The target was a DUF7848 domain-containing protein from Streptomyces.

Target sequence: MRARGTFLDWMLQDRPKLGATVRYVGTCQICSEFCVDTPTADEAREWCLWHVDATGHIYYELTATEYLDAVLD

Starting nanobody, numbered sequentially along its chain: EVQLLESGGGLVQPGGSLRLSCAASGRTFSIYLMGWFRQAPGKGREFVATIQWSTGRTYYGDSVKGRFTISRDNSKNTAYLQMNSLRAEDTAVYYCAAIAGPFPSGRNPDYYDYWGQGTQVTVSS

Predicted complex (target, then binder):
């Protein structure tokens, strides 16, 4: 009955080597500059504020990305 | 603390391809970004491509987007730049560079801590 009644069960799990489930990048929408990815949103926001202070650029995108591996259960 | 060794440059015809390599050694666990800049005679250093070392997310300069692909092999601590559809304006010295700390910016060469020796790419018929 395995072939007729059984499917492989996939699960999504956090990618083990990142140390965090979500990575954050700030991107300046004026000059396209971007930061090193960060484990917390606050770090990416700090980069944005630092970039404001250095450049006067005031428009930003903050990207949060969850990195997942599919594994068999 | 980090040493970068580039290879793969050379002479190629327009429309051709080359693949550059950059092998990192030393304290490679500290690398956050690794990528490529290029400098043509009489010009400043131009951002080509970089990769977030932890996630594999890639970024490209506007002049190379769609033609160049950056990738990495974590087991070898090596980045690769596949350059396709090469044009005469791609002629430059290509430098591998790395950010080895939580520095703020990936397109500006002034924030890159480590640099390779440079490899010449010449696109000429």
């Amino acid at each position: 009955m395995r072939a007729r009644g059984t499917f492989l069960d996939w699960m999504l799990q956090d990618r083990p080597k990142l140390g965090a489930t979500v990575r954050y990048v700030g991107t300046c929408q004026i000059c396209s500059e971007f930061c090193v990815d960060t484990p917390t949103a606050d770090e990416a926001r700090e980069w944005c504020l630092w970039h404001v202070d250095a450049t006067g650029h005031i428009y930003y995108e903050l990207t949060a990305t969850e990195y997942l591996d599919a594994v068999l259960d | 603390e980090v040493q970068l060794l580039e290879s793969g440059g050379g002479l190629v015809q327009p429309g051709g391809s080359l693949r550059l390599s950059c092998a990192a050694s030393g304290r490679t666990f500290s690398i956050y970004l690794m990528g490529w800049f290029r400098q043509a005679p009489g010009k400043g250093r131009e951002f080509v491509a970089t990769i977030q070392w932890s996630t594999g997310r890639t970024y490209y300069g506007d002049s190379v987007k769609g033609r160049f692909t950056i990738s990495r092999d974590n087991s070898k601590n090596t980045a690769y730049l596949q350059m396709n559809s090469l044009r005469a304006e791609d002629t430059a010295v290509y430098y591998c560079a790395a950010i080895a700390g939580p520095f703020p910016s990936g397109r500006n060469p002034d924030y890159y801590d480590y640099w390779g020796q440079g490899t010449q790419v010449t696109v000429s018929s």

All the structures and binding effects that follow were predicted by computation, and none was measured.

## Candidate 1: position 106

We began with tryptophan in place of Gly106, in the binder's CDR3, and the candidate was predicted to bind much more weakly than our template, the starting design. The glycine's backbone had formed hydrogen bonds with the target's Glu33 and with the backbone of its Phe34. With tryptophan, the binder could not be placed reliably. Such a close approach between chains probably left no room for a large ring.

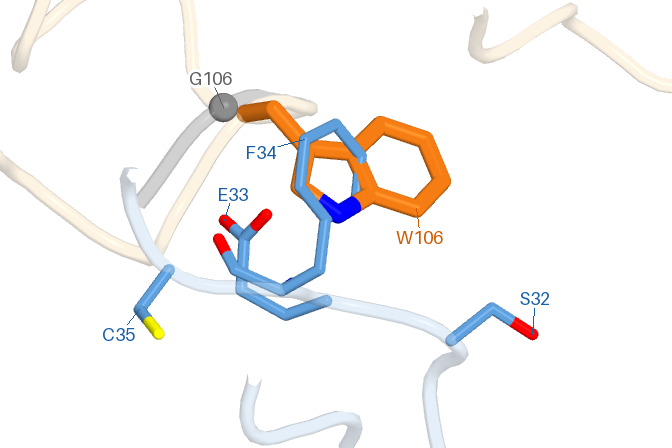
Tryptophan (orange) in place of Gly106 (gray), laid onto the template's pose, with target residues Ser32 to Cys35 in blue. Only one of the repeated predictions is pictured each time, with dashes for its possible hydrogen bonds; the text follows the consensus of the predictions, so the two can differ.

## Candidate 2: positions 55, 57 and 111

Next came serine in place of Thr55, glutamine in place of Arg57 and proline in place of Tyr111. Predicted binding was far weaker. In CDR2, Thr55 had touched the target's Arg23 and Tyr67 and hydrogen-bonded to its Asp37, while Arg57 had met its Thr63. In CDR3, Tyr111 had rested on the target's Trp50. No dependable complex emerged, and we could not separate the replacements' effects.

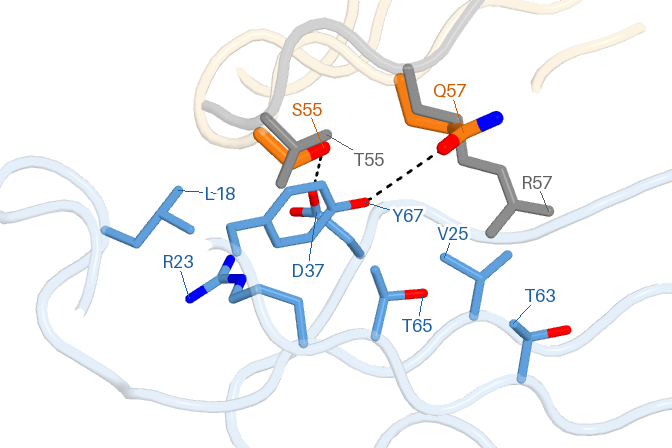
Serine and glutamine in place of Thr55 and Arg57, with target Arg23, Asp37, Thr63 and Tyr67.

## Candidate 3: position 59

With isoleucine in place of Tyr59, in CDR2, the binder was predicted to bind much more weakly. The tyrosine had lain against the target's Phe34, and without it the binding geometry became uncertain. Isoleucine is hydrophobic, but short and branched, so the result suggested that this spot needed the reach or flat face of a ring.

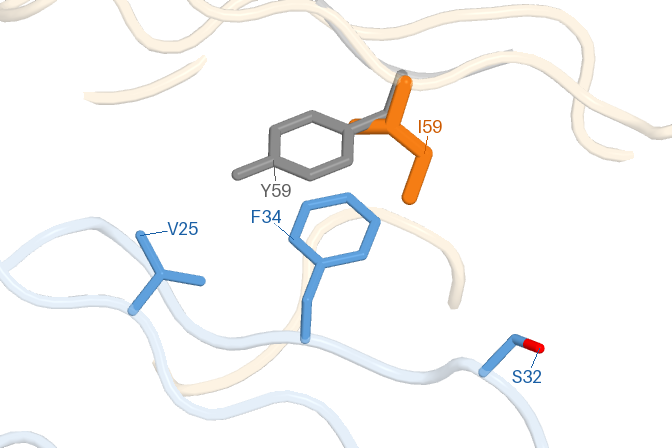
Isoleucine in place of Tyr59, laid onto the template's pose, with target Val25, Ser32 and Phe34.

## Candidate 4: positions 52, 104 and 107

This candidate had leucine in place of Gln52, alanine in place of Pro104 and serine in place of Arg107. It was predicted to bind far more weakly, and had no trustworthy pose. Gln52, in CDR2, had hydrogen-bonded to the target backbone at Cys35 and Asp37, which leucine's side chain cannot do. In CDR3, Pro104 had touched the target's Trp47, and Arg107 had stretched along its Ser32, Glu33 and Phe34. Any of these replacements might have mattered.

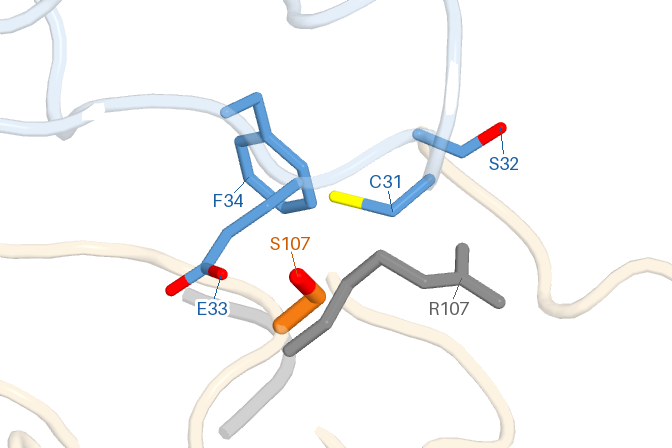
Serine in place of Arg107, with target Cys31 to Phe34.

## Candidate 5: positions 32, 103 and 107

Here we had serine in place of Tyr32, in CDR1, and prolines in place of Phe103 and Arg107. The prediction was for much weaker binding, with no settled placement. Tyr32 had leaned on the target's Val36, which Phe103 only grazed. Arg107 had made a backbone hydrogen bond to the target's Glu33. Proline lacks an amide hydrogen and restricts the chain, so it may have broken that bond or reshaped CDR3.

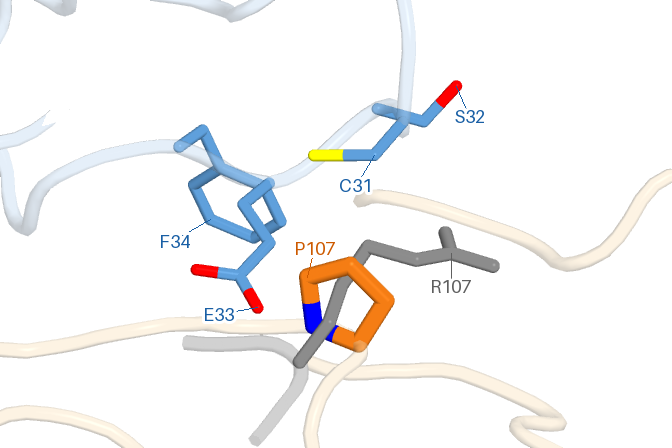
Proline in place of Arg107, with target Cys31 to Phe34.

## Candidate 6: positions 103, 104 and 106

Tyrosine in place of Phe103, leucine in place of Pro104 and aspartate in place of Gly106 gave a candidate predicted to bind far more weakly. The original residues had brushed the target's Val36, touched its Trp47 and bonded to its Glu33 and Phe34, respectively. Their successors could not be located with confidence. Aspartate was a plausible suspect, since it brought both bulk and negative charge close to the target's Glu33.

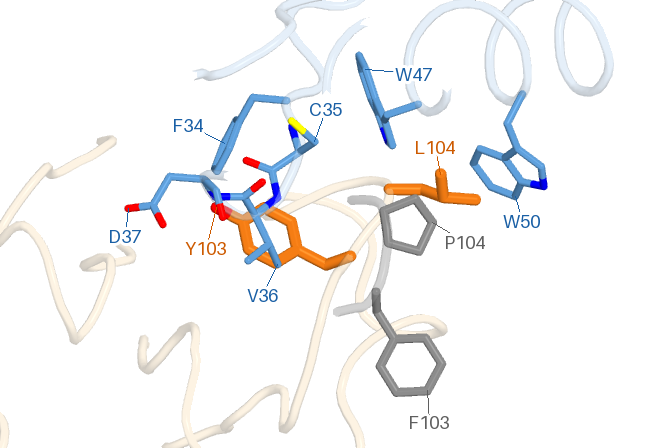
Tyrosine and leucine in place of Phe103 and Pro104, laid onto the template's pose, with target Val36, Trp47 and Trp50.

## Candidate 7: positions 33, 55 and 107

We then saw tryptophan in place of Leu33, aspartate in place of Thr55 and lysine in place of Arg107. This binder was predicted to bind much more weakly, and its orientation was unresolved. Leu33, in CDR1, had fitted against the target's Phe34 and Val36, where tryptophan may have been too big. Aspartate may also have repelled the target's Asp37, the threonine's hydrogen-bond partner. The lysine at least preserved the arginine's charge.

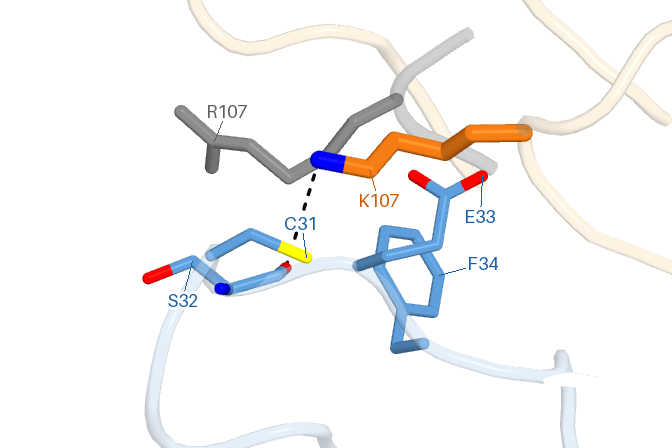
Lysine in place of Arg107, with target Cys31 to Phe34.

## Candidate 8: positions 55, 99 and 107

With valine in place of Thr55, leucine in place of Ile99 and histidine in place of Arg107, predicted binding again fell steeply. Valine resembles threonine but has no hydroxyl to offer the target's Asp37. Histidine is shorter than arginine and mostly uncharged, perhaps a poor match for the target's Glu33. Ile99, in CDR3, had only skimmed the target's Val36. Without a reliable complex, these explanations remained guesses.

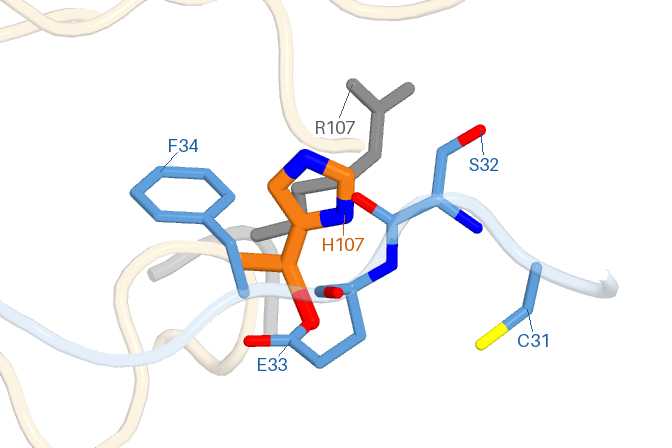
Histidine in place of Arg107, with target Cys31 to Phe34.

## Candidate 9: position 59

Lysine in place of Tyr59, on its own, was predicted to make the nanobody bind much more weakly. A flexible, charged chain had replaced the ring beside the target's Phe34, and no credible pose remained. Together with the isoleucine result, this pointed toward a need for aromatic contact there.

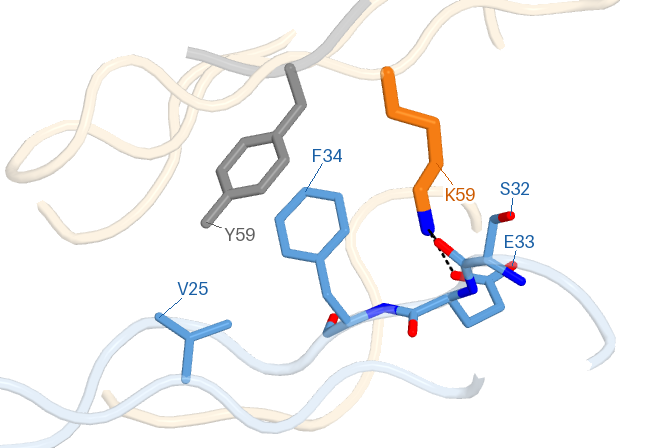
Lysine in place of Tyr59, with target Val25 and Ser32 to Phe34.

## Candidate 10: positions 32, 105 and 108

The next candidate carried leucine in place of Tyr32, tyrosine in place of Ser105 and histidine in place of Asn108. It was predicted to bind more weakly. In the template, Tyr32 met the target's Val36, Ser105 touched its Glu33 and hydrogen-bonded to its Trp47, and the backbone of Asn108 bonded to its Glu33. The new arrangement was uncertain, though a tyrosine could well have crowded the serine's niche.

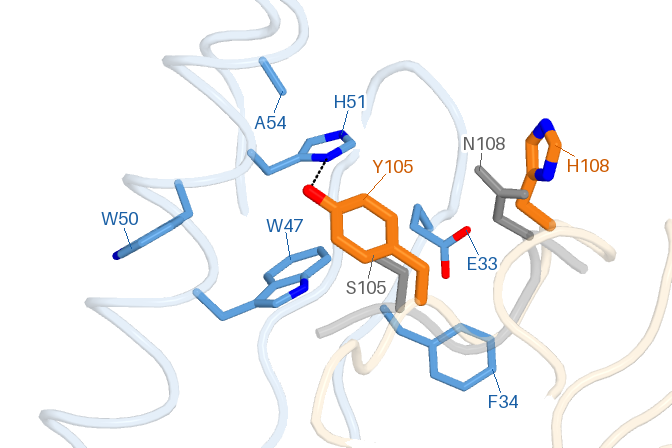
Tyrosine and histidine in place of Ser105 and Asn108, with target Glu33, Phe34, Trp47 and Trp50.

## Candidate 11: positions 32, 59 and 105

Serine in place of Tyr32, phenylalanine in place of Tyr59 and proline in place of Ser105 also yielded a binder predicted to bind more weakly. This time we could read the contacts. The binder's Ser32 still reached the target's Val36, Phe59 still met its Phe34, and Arg57 picked up its Val25. Pro105 touched the target's Glu33 and Trp50, but the hydrogen bond to Trp47 was gone. That loss was a possible cause, though it was not tested alone.

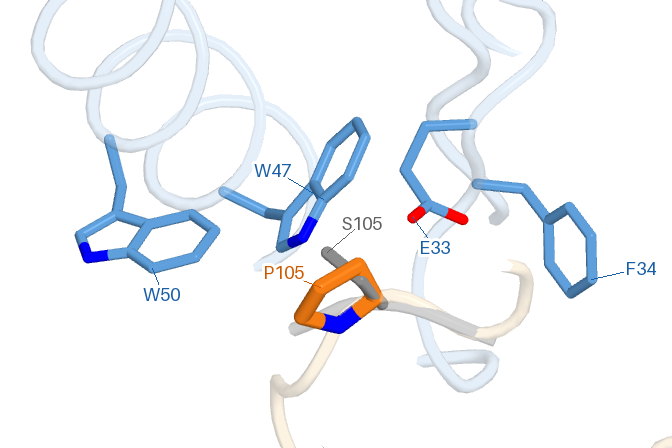
Proline in place of Ser105, with target Glu33, Phe34, Trp47 and Trp50.

## Candidate 12: position 104

With alanine in place of Pro104 and nothing else changed, the candidate was predicted to bind much more tightly, and it became the template. The proline's contact with the target's Trp47 gave way to a hydrogen bond between the backbones of Ala104 and the target's Val36. Alanine has the amide hydrogen that proline lacks, which probably allowed this pairing. The same alanine had been in candidate 4, where the accompanying replacements apparently overwhelmed its benefit.

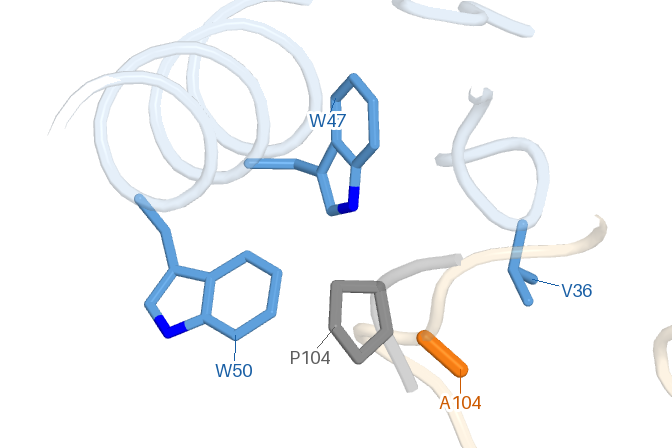
Alanine in place of Pro104, with target Val36, Trp47 and Trp50.

## Candidate 13: positions 54, 55 and 107

Onto the Ala104 template went phenylalanine in place of Ser54, methionine in place of Thr55 and lysine in place of Arg107. The result was predicted to bind more weakly. Phe54 exchanged the serine's hydrogen bond to the target's Asp37 for contact with its Arg23. Met55 spread over the target's Arg23, Val25, Asp37, Thr65 and Tyr67, making backbone hydrogen bonds but lacking threonine's hydroxyl. Lys107 kept the arginine's contacts and added a bond to the target backbone at Cys31. The contacts did not readily explain the decline, although neither side chain at 54 or 55 now hydrogen-bonded to the target's Asp37.

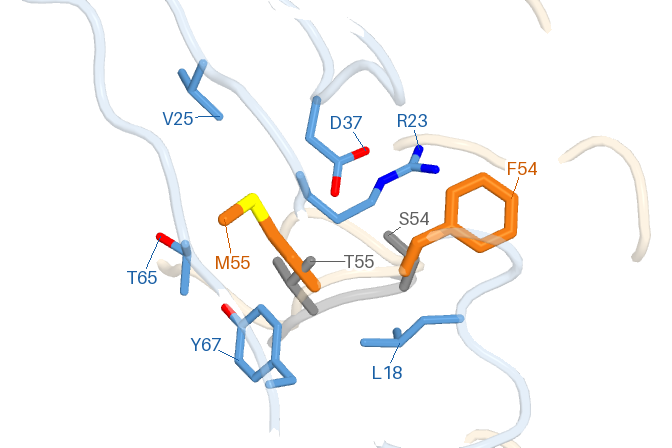
Phenylalanine and methionine in place of Ser54 and Thr55, with target Arg23, Val25, Asp37, Thr65 and Tyr67.

## Candidate 14: positions 105, 106 and 107

Isoleucine in place of Ser105, with serines in place of Gly106 and Arg107, was predicted to weaken binding greatly. This stretch of CDR3 had held the target's Ser32 to Phe34 and its Trp47, and no convincing complex survived the change. Removing a hydroxyl, adding a side chain at the glycine and shortening the arginine could each have contributed.

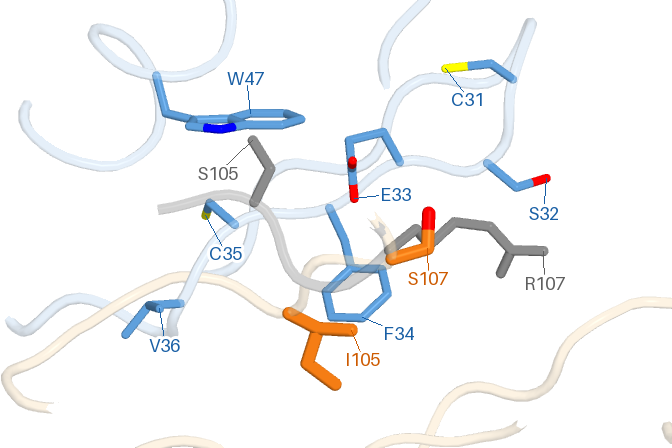
Isoleucine and serine in place of Ser105 and Arg107, laid onto the template's pose, with target Cys31 to Val36 and Trp47.

## Candidate 15: positions 55, 105 and 111

This candidate combined glutamate in place of Thr55, tyrosine in place of Ser105 and leucine in place of Tyr111. It was predicted to bind far more weakly, with its placement left in doubt. Glutamate put a negative charge where threonine had bonded to the target's Asp37. The other replacements removed the small hydrogen-bond partner of the target's Trp47 and the ring against its Trp50. We could not apportion the blame.

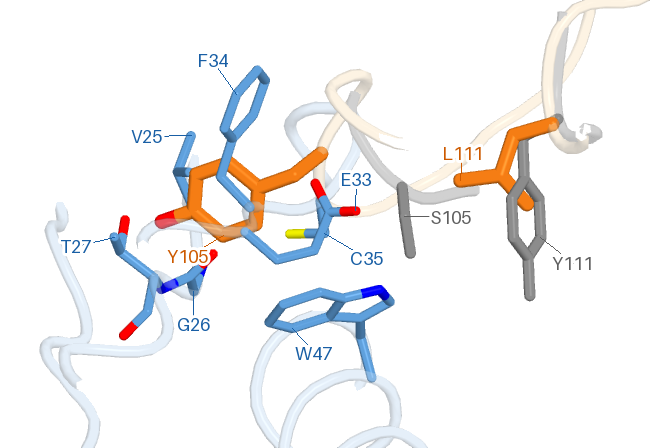
Tyrosine and leucine in place of Ser105 and Tyr111, laid onto the template's pose, with target Val25, Glu33, Phe34 and Trp47.

## Candidate 16: positions 50, 59 and 105

Then came serine in place of Thr50, phenylalanine in place of Tyr59 and threonine in place of Ser105. The binder was predicted to bind much more weakly. Ser50, in CDR2, lacked threonine's methyl group and kept only a marginal contact with the target's Phe34. Phe59 retained that partner and added the target's Val25. Thr105 still touched the target's Trp47, but hydrogen-bonded to its Glu33 instead. These small chemical changes were costly together, perhaps through looser packing and the redirected bond.

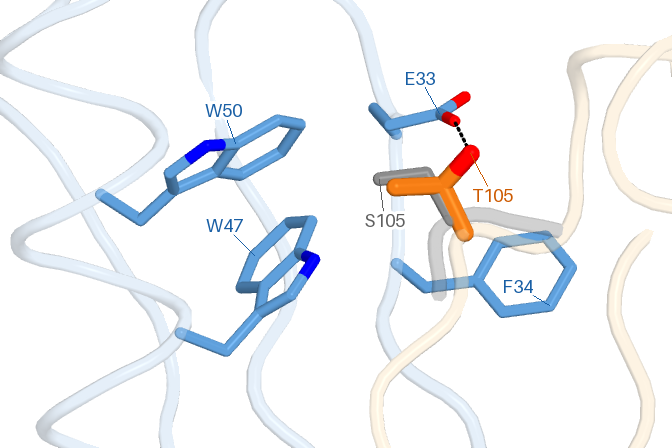
Threonine in place of Ser105, with target Glu33, Phe34, Trp47 and Trp50.

## Candidate 17: positions 32, 54 and 101

Lysine in place of Tyr32, isoleucine in place of Ser54 and serine in place of Gly101 produced a candidate predicted to bind more tightly, and it became the template. Lys32 maintained contact with the target's Val36, which Ser101, in CDR3, merely brushed, as the glycine had. Ile54 gave up the hydrogen bond to the target's Asp37 and settled against its Leu18 and Arg23. That hydrophobic contact may have helped, with Thr55 still holding the target's Asp37, but no replacement was isolated.

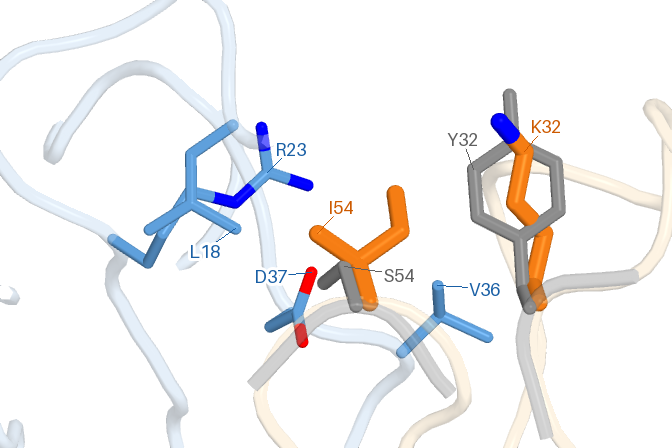
Lysine and isoleucine in place of Tyr32 and Ser54, with target Leu18, Arg23, Val36 and Asp37.

## What the target wanted

Candidate 17 was the best overall, carrying Lys32, Ile54, Ser101 and Ala104. It was predicted to bind much more tightly than the starting nanobody, with an interface modelled at moderate confidence.

Final sequence: EVQLLESGGGLVQPGGSLRLSCAASGRTFSIKLMGWFRQAPGKGREFVATIQWITGRTYYGDSVKGRFTISRDNSKNTAYLQMNSLRAEDTAVYYCAAIASPFASGRNPDYYDYWGQGTQVTVSS

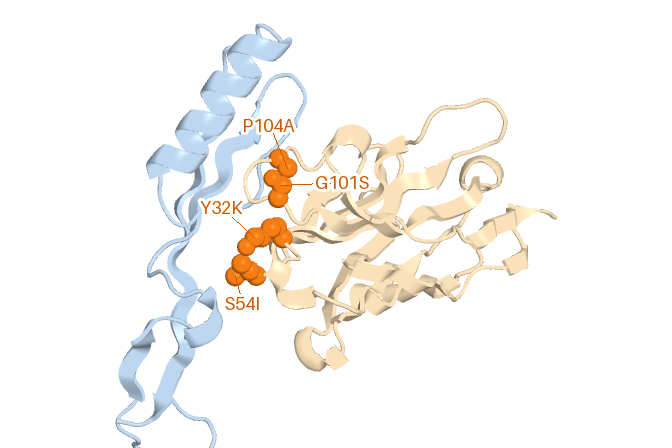
The final complex, with the target in pale blue, the binder in pale orange and the side chains that differ from the start as orange spheres.

The predictions favored a binder that followed the target's loop from Ser32 to Asp37 with hydrogen bonds, many involving the backbone. In CDR3, that meant alanine at 104 pairing with the target's Val36, glycine at 106 against its Glu33 and Phe34, and Arg107 and Asn108 alongside. Ser105 bonded to the target's Trp47. The binder's Phe103 now lay against the target's Glu46, Trp47 and Trp50, with Tyr111 also on that last ring.

Around the target's Phe34, the predictions favored tyrosine at 59, supported by the binder's Leu33 and Thr50. Near the target's Asp37, they favored keeping polar Gln52 and Thr55, while accommodating isoleucine at 54 and, beside the target's Val36, lysine at 32.

The clearest things to avoid were proline at 104, a bulky residue at 106, and isoleucine or lysine at 59. Every candidate that altered Thr55, Ser105 or Arg107 was also predicted to bind more weakly, but each carried other replacements, so the case for keeping those residues was less direct.